The target is a DNA-packaging protein from Bacillota. The site considered here combines stretches of helix with neighbouring loops, and mixes aromatic and acidic side chains.

Target sequence: MPILDDIKIALRISNTAFDTEINDLIAAARADLKLSGILESKVNDDTDPLIKRAITVYVKAHFGWNNPDSEKLQQSYEMLKRHLALSQEYTKAVE

Starting binder, a nanobody: QVQLVETGGGLVQPGGSLRLSCTASGFTSPFGKMNWVRQAPGKGLEWLSGIYWFTGLTYYADSVKGRFTISRDNAKNTLYLQMNSLQPDDTAVYFCARGFGYPEIIRGYYWGQGTQVTVSS

Co-folded model of the target and the binder:
């Protein structure tokens, strides 16, 4: 299942009007995770539930559904990103 | 208390330019989307442009693409709209708003009082 569809459900969007913007935010999240040292193979693995959660929380925080939870969402994202960046499973290539 | 204040409107001749400013106060989060929306006399709200505050990603309605430029200054908490090649049908009240750029979504969000732009010879 495409991560775009899952994120649209989380945003409660049922049309395609925002697909380009949401995909751009997904790409920004992957780039931010990679900058934190998470492997490129992991940041692109939409089957990994922690990566999917991180991307979803990032997009929810940035999309601006205009609620006071945006700061809490970003704090949750930063905490999850920090946890992943300290994990060898997510930062070290398999040998 | 989030407040949005638009300035920079006025009377301009066809083909002219204006720069609108929207000063935001009370924001505690760098996240979300800021938008420019206009309402022409007797018309509904028209979304013009949006910017994602943190990432800087920008989007434009086809009707203004190439003529209008959205930007922001994070240090001043200020949103801008540079409007070039203005025509009489650009005459409207211009609002900045936080949230989606569609009227039904914007109603529950913060937006300013508006600034009048009149394009007339």
């Amino acid at each position: 299942m495409p991560i775009l569809d899952d994120i649209k459900i989380a945003l409660r969007i049922s049309n395609t009007a925002f697909d380009t913007e949401i995909n751009d935010l997904i790409a920004a999240a992957r780039a931010d995770l990679k900058l934190s040292g998470i492997l490129e193979s992991k940041v692109n693995d939409d089957t990994d539930p922690l990566i999917k959660r991180a991307i979803t929380v990032y997009v929810k925080a940035h999309f601006g559904w205009n609620n006071p939870d945006s700061e809490k969402l970003q704090q949750s994202y930063e905490m999850l990103k920090r946890h992943l960046a300290l994990s060898q499973e997510y930062t070290k290539a398999v040998e | 208390q989030v407040q949005l204040v638009e300035t920079g409107g006025g009377l301009v001749q066809p083909g002219g330019s204006l720069r609108l400013s929207c000063t935001a106060s009370g924001f505690t989060s760098p996240f979300g989307k800021m938008n420019w929306v206009r309402q022409a006399p007797g018309k509904g709200l028209e979304w013009l442009s949006g910017i994602y505050w943190f990432t800087g990603l920008t989007y434009y309605a086809d009707s203004v693409k190439g003529r209008f430029t959205i930007s922001r200054d994070n240090a001043k908490n200020t949103l801008y709209l540079q409007m070039n090649s203005l025509q009489p049908d650009d005459t409207a009240v211009y609002f900045c708003a936080r949230g989606f750029g569609y009227p039904e979504i914007i109603r529950g969000y913060y937006w300013g009082q508006g600034t009048q732009v009149t394009v007339s010879s």

The nanobody is numbered sequentially, not by an antibody scheme, and its binding loops are CDR1, CDR2 and CDR3. None of these binders has been made or assayed, so all structures and outcomes are predictions. Each step applies replacements to the baseline, the best design so far. The first baseline is the starting nanobody, which cannot be reliably placed on the target.

Q: What does Ser29Phe/Gly101Ala/Tyr109Asp do to the starting design?

A: The modelled interface improves, and this variant becomes the baseline. The nanobody now takes up a defined position, with Asp109 in CDR3 just grazing the target's Trp65. Neither Phe29 in CDR1 nor Ala101 in CDR3 keeps a steady contact, so their contacts do little to explain the gain. Loop shape may be involved, but no single replacement can be credited.

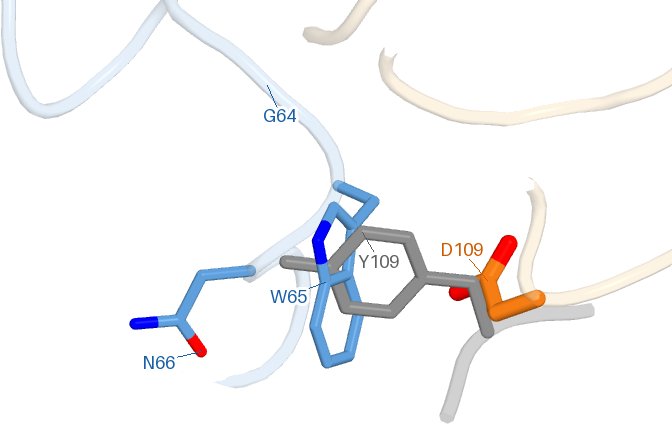
Tyr109Asp near the target's Gly64, Trp65 and Asn66, with the old side chain gray, the new one orange and target residues blue. Here and below, any dashes link polar atoms that lie close in one sampled model; the discussion ignores those that don't recur across predictions.

Q: How does Pro30Gly/Phe54Ser fare?

A: The modelled interface deteriorates, and the baseline stays. Pro30 in CDR1 only brushes the target's Asn67, while Phe54 in CDR2 rests against the target's His62. The variant has no dependable placement. Serine cannot cover a histidine as an aromatic ring can, which is a plausible cause, although the accompanying glycine also loosens CDR1.

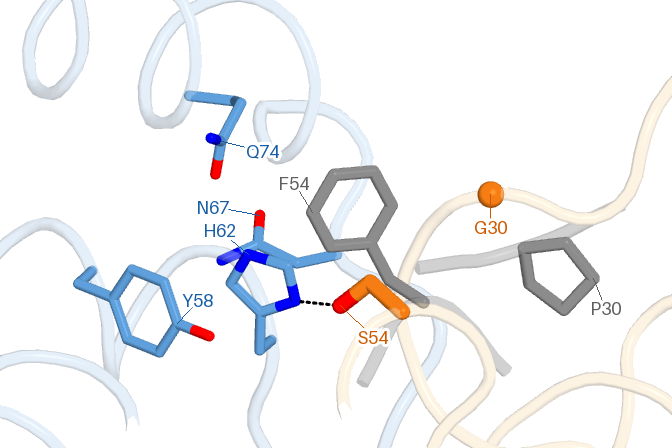
Phe54Ser and Pro30Gly with the target's Tyr58, His62, Asn67 and Gln74.

Q: What follows from Pro30Thr/Lys33Val/Tyr102Gly?

A: A large deterioration of the modelled interface follows. In the baseline, Lys33 in CDR1 forms a salt bridge with the target's Glu21, and Tyr102 in CDR3 lies against the target's Phe18 and Glu21. Valine has no charge and glycine has no side chain, so both interactions are presumably lost, and the nanobody's position becomes uncertain. Pro30 has little contact to give up.

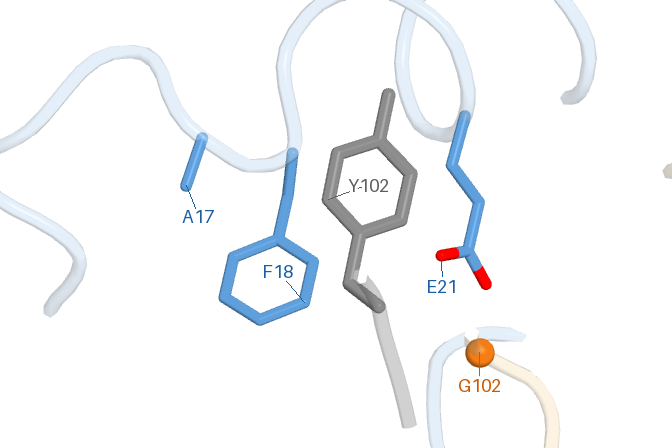
Tyr102Gly beside the target's Ala17, Phe18 and Glu21.

Q: What is the effect of Phe31Pro/Tyr52Phe?

A: The modelled interface deteriorates sharply, leaving no clear binding position. Phe31 in CDR1 ordinarily nestles among the target's His62, Ser70, Glu71 and Gln74. Tyr52 in CDR2 touches the target's Glu21, Leu25 and His62, and hydrogen bonds to that glutamate. Proline removes the first ring and constrains the backbone, while phenylalanine keeps the second ring but lacks its hydroxyl. Either change could be responsible.

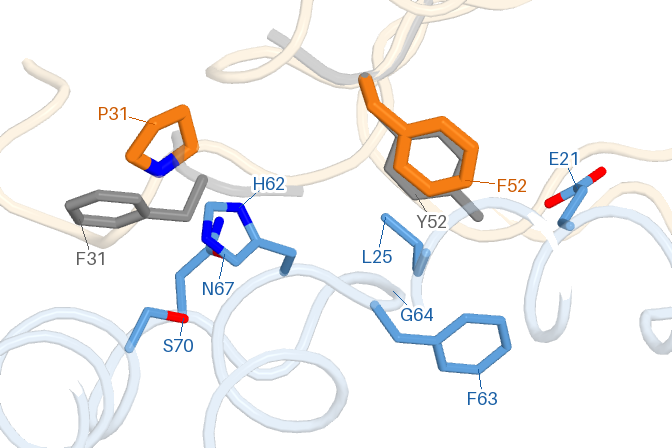
Tyr52Phe and Phe31Pro, overlaid on the baseline's pose, with the target's Glu21, Leu25, His62 and Ser70.

Q: What happens with Phe100Tyr/Asp109Ala, both in CDR3?

A: The modelled interface deteriorates greatly. The binder's Phe100 sits against the target's Phe18, Phe63, Gly64 and Trp65, a largely nonpolar patch where an added hydroxyl may find neither room nor a partner. Alanine also removes the carboxylate of Asp109 from beside that tryptophan. The variant cannot be placed reliably, and this step does not separate the two effects.

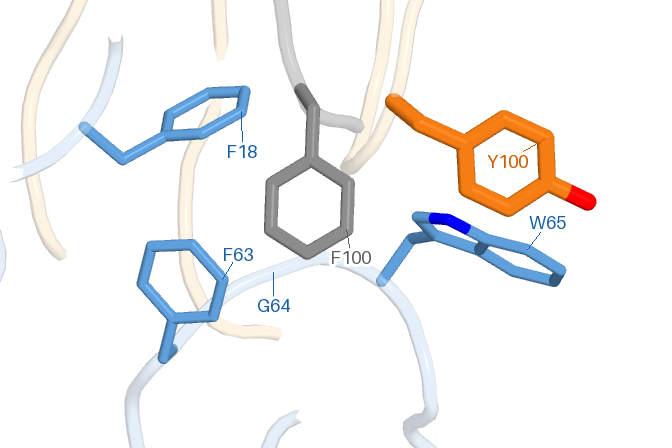
Phe100Tyr, overlaid on the baseline's pose, among the target's Phe18, Phe63, Gly64 and Trp65.

Q: And with Tyr102Thr/Pro103Arg, in the same loop?

A: The modelled interface improves, and both replacements carry forward. Where Tyr102 meets the target's Phe18 and Glu21, the smaller Thr102 meets its Ala17 and Phe18. Binder position 103 has no lasting contact before or after. The binder's Glu104 and Ile105 now also reach Ala17, although its Tyr52 loses touch with the target's His62. A smaller side chain and the removal of a proline may together let CDR3 settle closer.

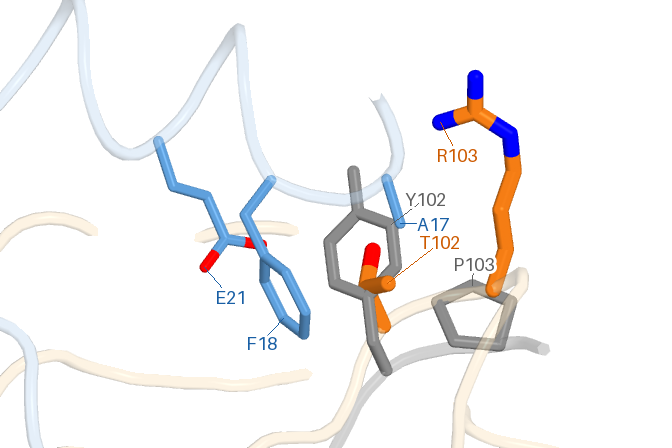
Tyr102Thr and Pro103Arg with the target's Ala17, Phe18 and Glu21.

Q: How does this baseline respond to Gly32Ala/Arg98Ser?

A: Its modelled interface deteriorates severely, and no defined pose remains. Gly32 in CDR1 only skims the target's His62, as Arg98 in CDR3 does the target's Trp65, so the contacts alone do not account for so large a loss. CDR1 may need glycine's backbone freedom, or the arginine may support the shape of CDR3.

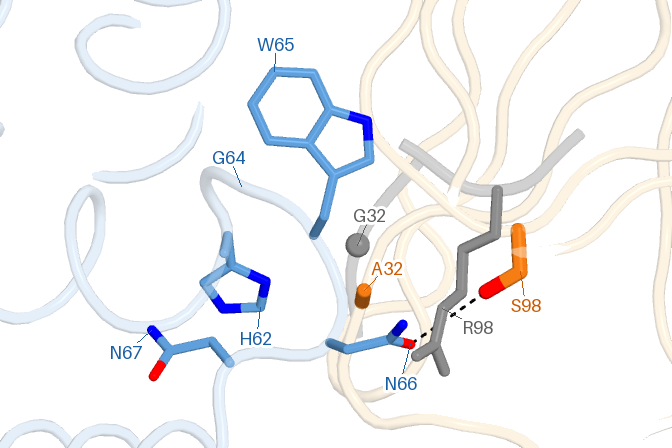
Gly32Ala and Arg98Ser near the target's His62, Gly64, Trp65 and Asn66.

Q: What does Lys33Asn/Glu104Met bring?

A: It brings a steep deterioration of the modelled interface, and the placement becomes unreliable. Asparagine is neutral and shorter than lysine, so it cannot keep the salt bridge to the target's Glu21. Methionine meanwhile replaces a CDR3 side chain that leans on the target's Ala17. The shared loss of Lys33 here and in the third step suggests that its charge matters, though neither step isolates it.

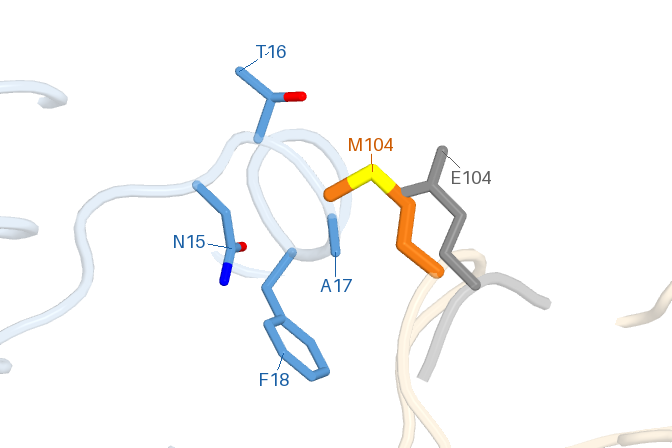
Glu104Met, overlaid on the baseline's pose, by the target's Asn15, Thr16, Ala17 and Phe18.

Q: What comes of Pro30Gly/Gly108Pro?

A: The modelled interface improves greatly, giving a new baseline. Gly30 lightly touches the target's Asn66, whereas Pro30 by this stage has no steady contact. Position 108 in CDR3 has none in either form. The main gains lie elsewhere: the binder's Thr28 makes a backbone hydrogen bond to Asn66, the backbone of its Lys33 bonds to that of the target's Gly64, and its Tyr52 regains the target's His62.

A freer CDR1 and a stiffer CDR3 may allow this closer fit. Pro30Gly also appears in the second step, which casts suspicion on Phe54Ser there, though the baselines differ.

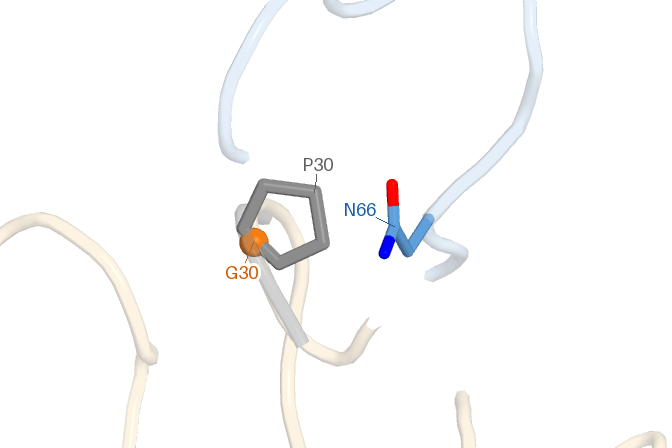
Pro30Gly next to the target's Asn66.

Q: Where does Gly32Tyr/Tyr52Trp lead?

A: The modelled interface deteriorates drastically. In the current baseline, Gly32 shares a backbone hydrogen bond with the target's His62, and Tyr52 fits among the target's Glu21, Leu25, His62 and Phe63. Both replacements add bulk where space is probably tight, and tryptophan lacks the hydroxyl suited to bonding with Glu21. No convincing placement emerges.

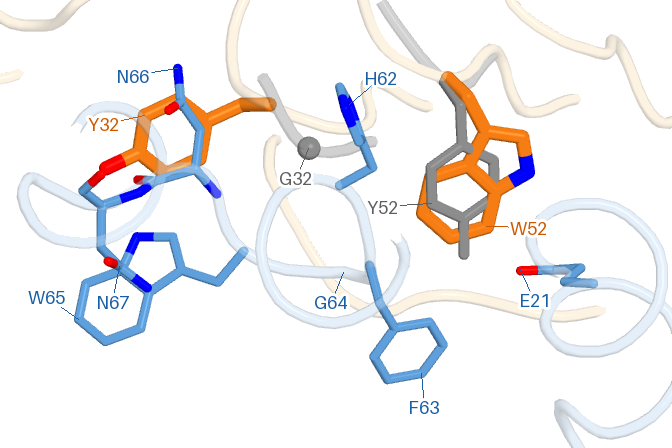
Tyr52Trp and Gly32Tyr, overlaid on the baseline's pose, with the target's Glu21, His62, Phe63 and Gly64.

Q: How does Phe54Ser/Glu104Tyr compare with the baseline?

A: The modelled interface deteriorates by a wide margin, though the nanobody keeps a defined position. Ser54 hydrogen bonds to the target's His62 in place of the phenylalanine's packing, and the binder's Thr55 now touches that histidine too. Tyr104 meets the target's Ala17 as the glutamate does, but the binder's Thr102 loses that contact. Both steps containing Phe54Ser go poorly, suggesting that a hydrogen bond is no substitute for the ring here.

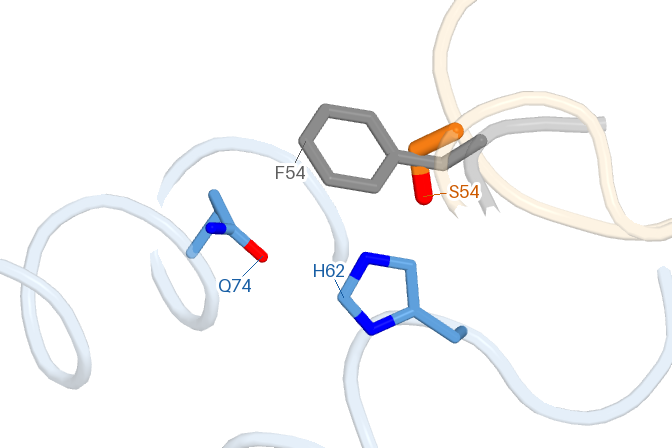
Phe54Ser with the target's His62 and Gln74.

Q: What does Phe29Leu/Phe31Gln/Lys33Tyr do in CDR1?

A: The modelled interface deteriorates heavily, with no settled pose. Phe29 has only a glancing contact with the target's Asn66, so the other replacements are likelier causes. Glutamine puts a flexible polar chain where the Phe31 ring spans the target's His62, Asn66, Ser70, Glu71 and Gln74. Tyrosine cannot offer the target's Glu21 the positive charge of Lys33.

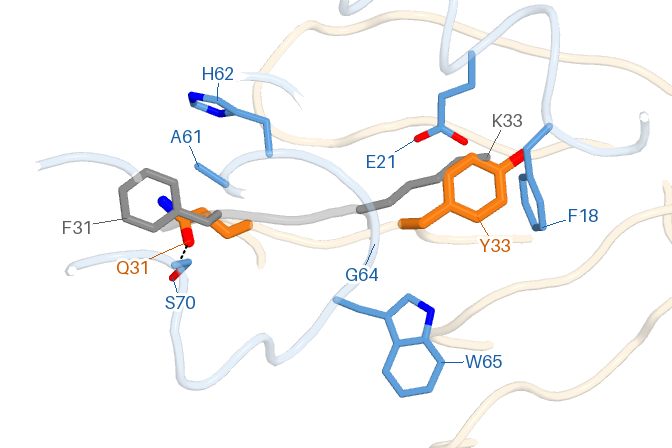
Phe31Gln and Lys33Tyr with the target's Glu21, His62, Gly64 and Ser70.

Q: What is the result of Tyr52Lys/Asp109Ala?

A: A major deterioration of the modelled interface results. Lysine might in principle pair with the target's Glu21, but it lacks the flat ring that Tyr52 presents to the target's Leu25, His62 and Phe63. Alanine also shortens Asp109, which in this baseline rests on the target's Trp65. The variant's position is too uncertain to show any compensating salt bridge.

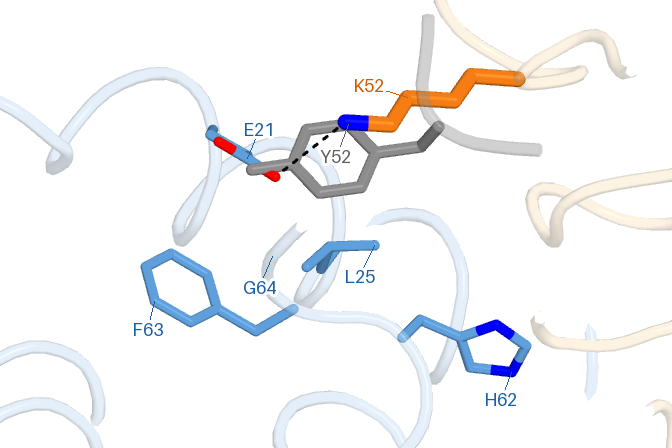
Tyr52Lys among the target's Glu21, Leu25, His62 and Phe63.

Q: What about Tyr52Asn/Tyr59Arg/Asp109Pro?

A: The modelled interface deteriorates sharply, and the nanobody loses its defined placement. Tyr59 in CDR2 lies along the target's Glu21 and Asp24 and hydrogen bonds to the latter. Arginine would complement their charge, but any benefit may be hidden by the loss of the Tyr52 ring, or by a proline displacing Asp109 from the target's Trp65.

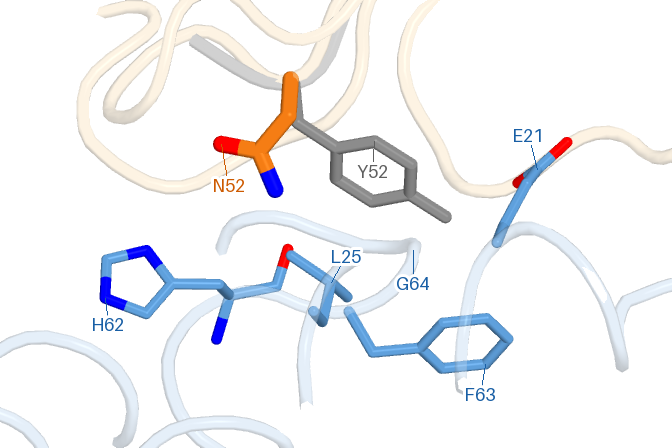
Tyr52Asn, overlaid on the baseline's pose, with the target's Glu21, Leu25, His62 and Phe63.

Q: How does Gly32His/Glu104Val/Ile105Tyr turn out?

A: Again the modelled interface deteriorates greatly, with no trustworthy pose. Histidine may crowd the close backbone approach of Gly32 to the target's His62. In CDR3, Glu104 touches the target's Ala17, and Ile105 touches both Ala17 and Phe18. A branched valine and a larger tyrosine could disturb that fit.

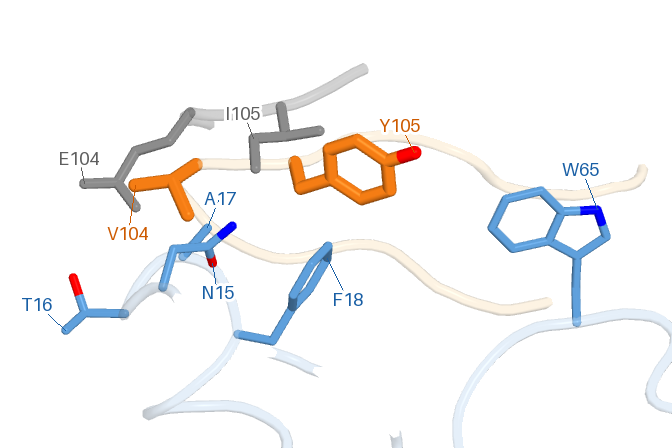
Ile105Tyr and Glu104Val near the target's Thr16, Ala17, Phe18 and Trp65.

Q: What happens with Phe54Tyr/Leu57His in CDR2?

A: The modelled interface is essentially unchanged, and the baseline is kept. Tyr54 lies on the target's His62 just as Phe54 does, consistent with the ring being the useful feature. His57 keeps the leucine's contact with the target's Asp24 but not with its Leu25, at no evident net cost.

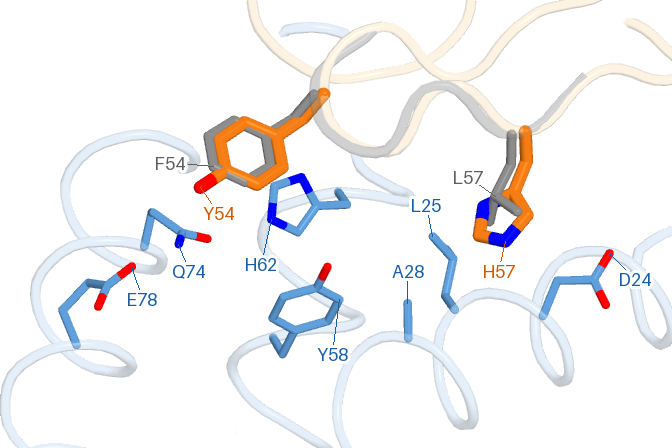
Phe54Tyr and Leu57His with the target's Asp24, Leu25, Tyr58 and His62.

The best design overall is the baseline from the ninth step, carrying Ser29Phe/Pro30Gly/Gly101Ala/Tyr102Thr/Pro103Arg/Gly108Pro/Tyr109Asp. Its modelled interface is far better than that of the start, although it is predicted with only moderate confidence.

Final sequence: QVQLVETGGGLVQPGGSLRLSCTASGFTFGFGKMNWVRQAPGKGLEWLSGIYWFTGLTYYADSVKGRFTISRDNAKNTLYLQMNSLQPDDTAVYFCARGFATREIIRPDYWGQGTQVTVSS

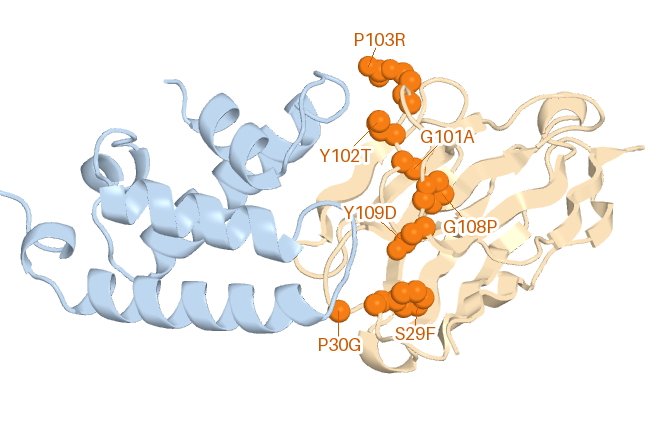
The whole final complex, with the target pale blue, the binder pale orange and side chains that differ from the start as orange spheres.

Against this target, the predictions favor an aromatic core on the binder. Phe31 and a phenylalanine or tyrosine at 54 meet the target's His62, while Phe100 fits against its Phe18, Phe63, Gly64 and Trp65. The target's acids are matched by charge and hydroxyls: the binder's Lys33, Tyr52 and Thr102 bond to Glu21, and its Tyr59 bonds to Asp24. Around this core, the compact Thr102 joins Glu104 and Ile105 against the target's Ala17, and the binder's Arg98 and Asp109 rest on Trp65. Glycines at binder positions 30 and 32, with proline at 108, accompany a close backbone fit of CDR1.

The predictions disfavor variants that remove the rings at binder positions 31 or 54, neutralize Lys33, enlarge Gly32, replace Tyr52 or Asp109, or add a hydroxyl to Phe100. Because every step combines replacements, each of these single-position preferences remains an inference.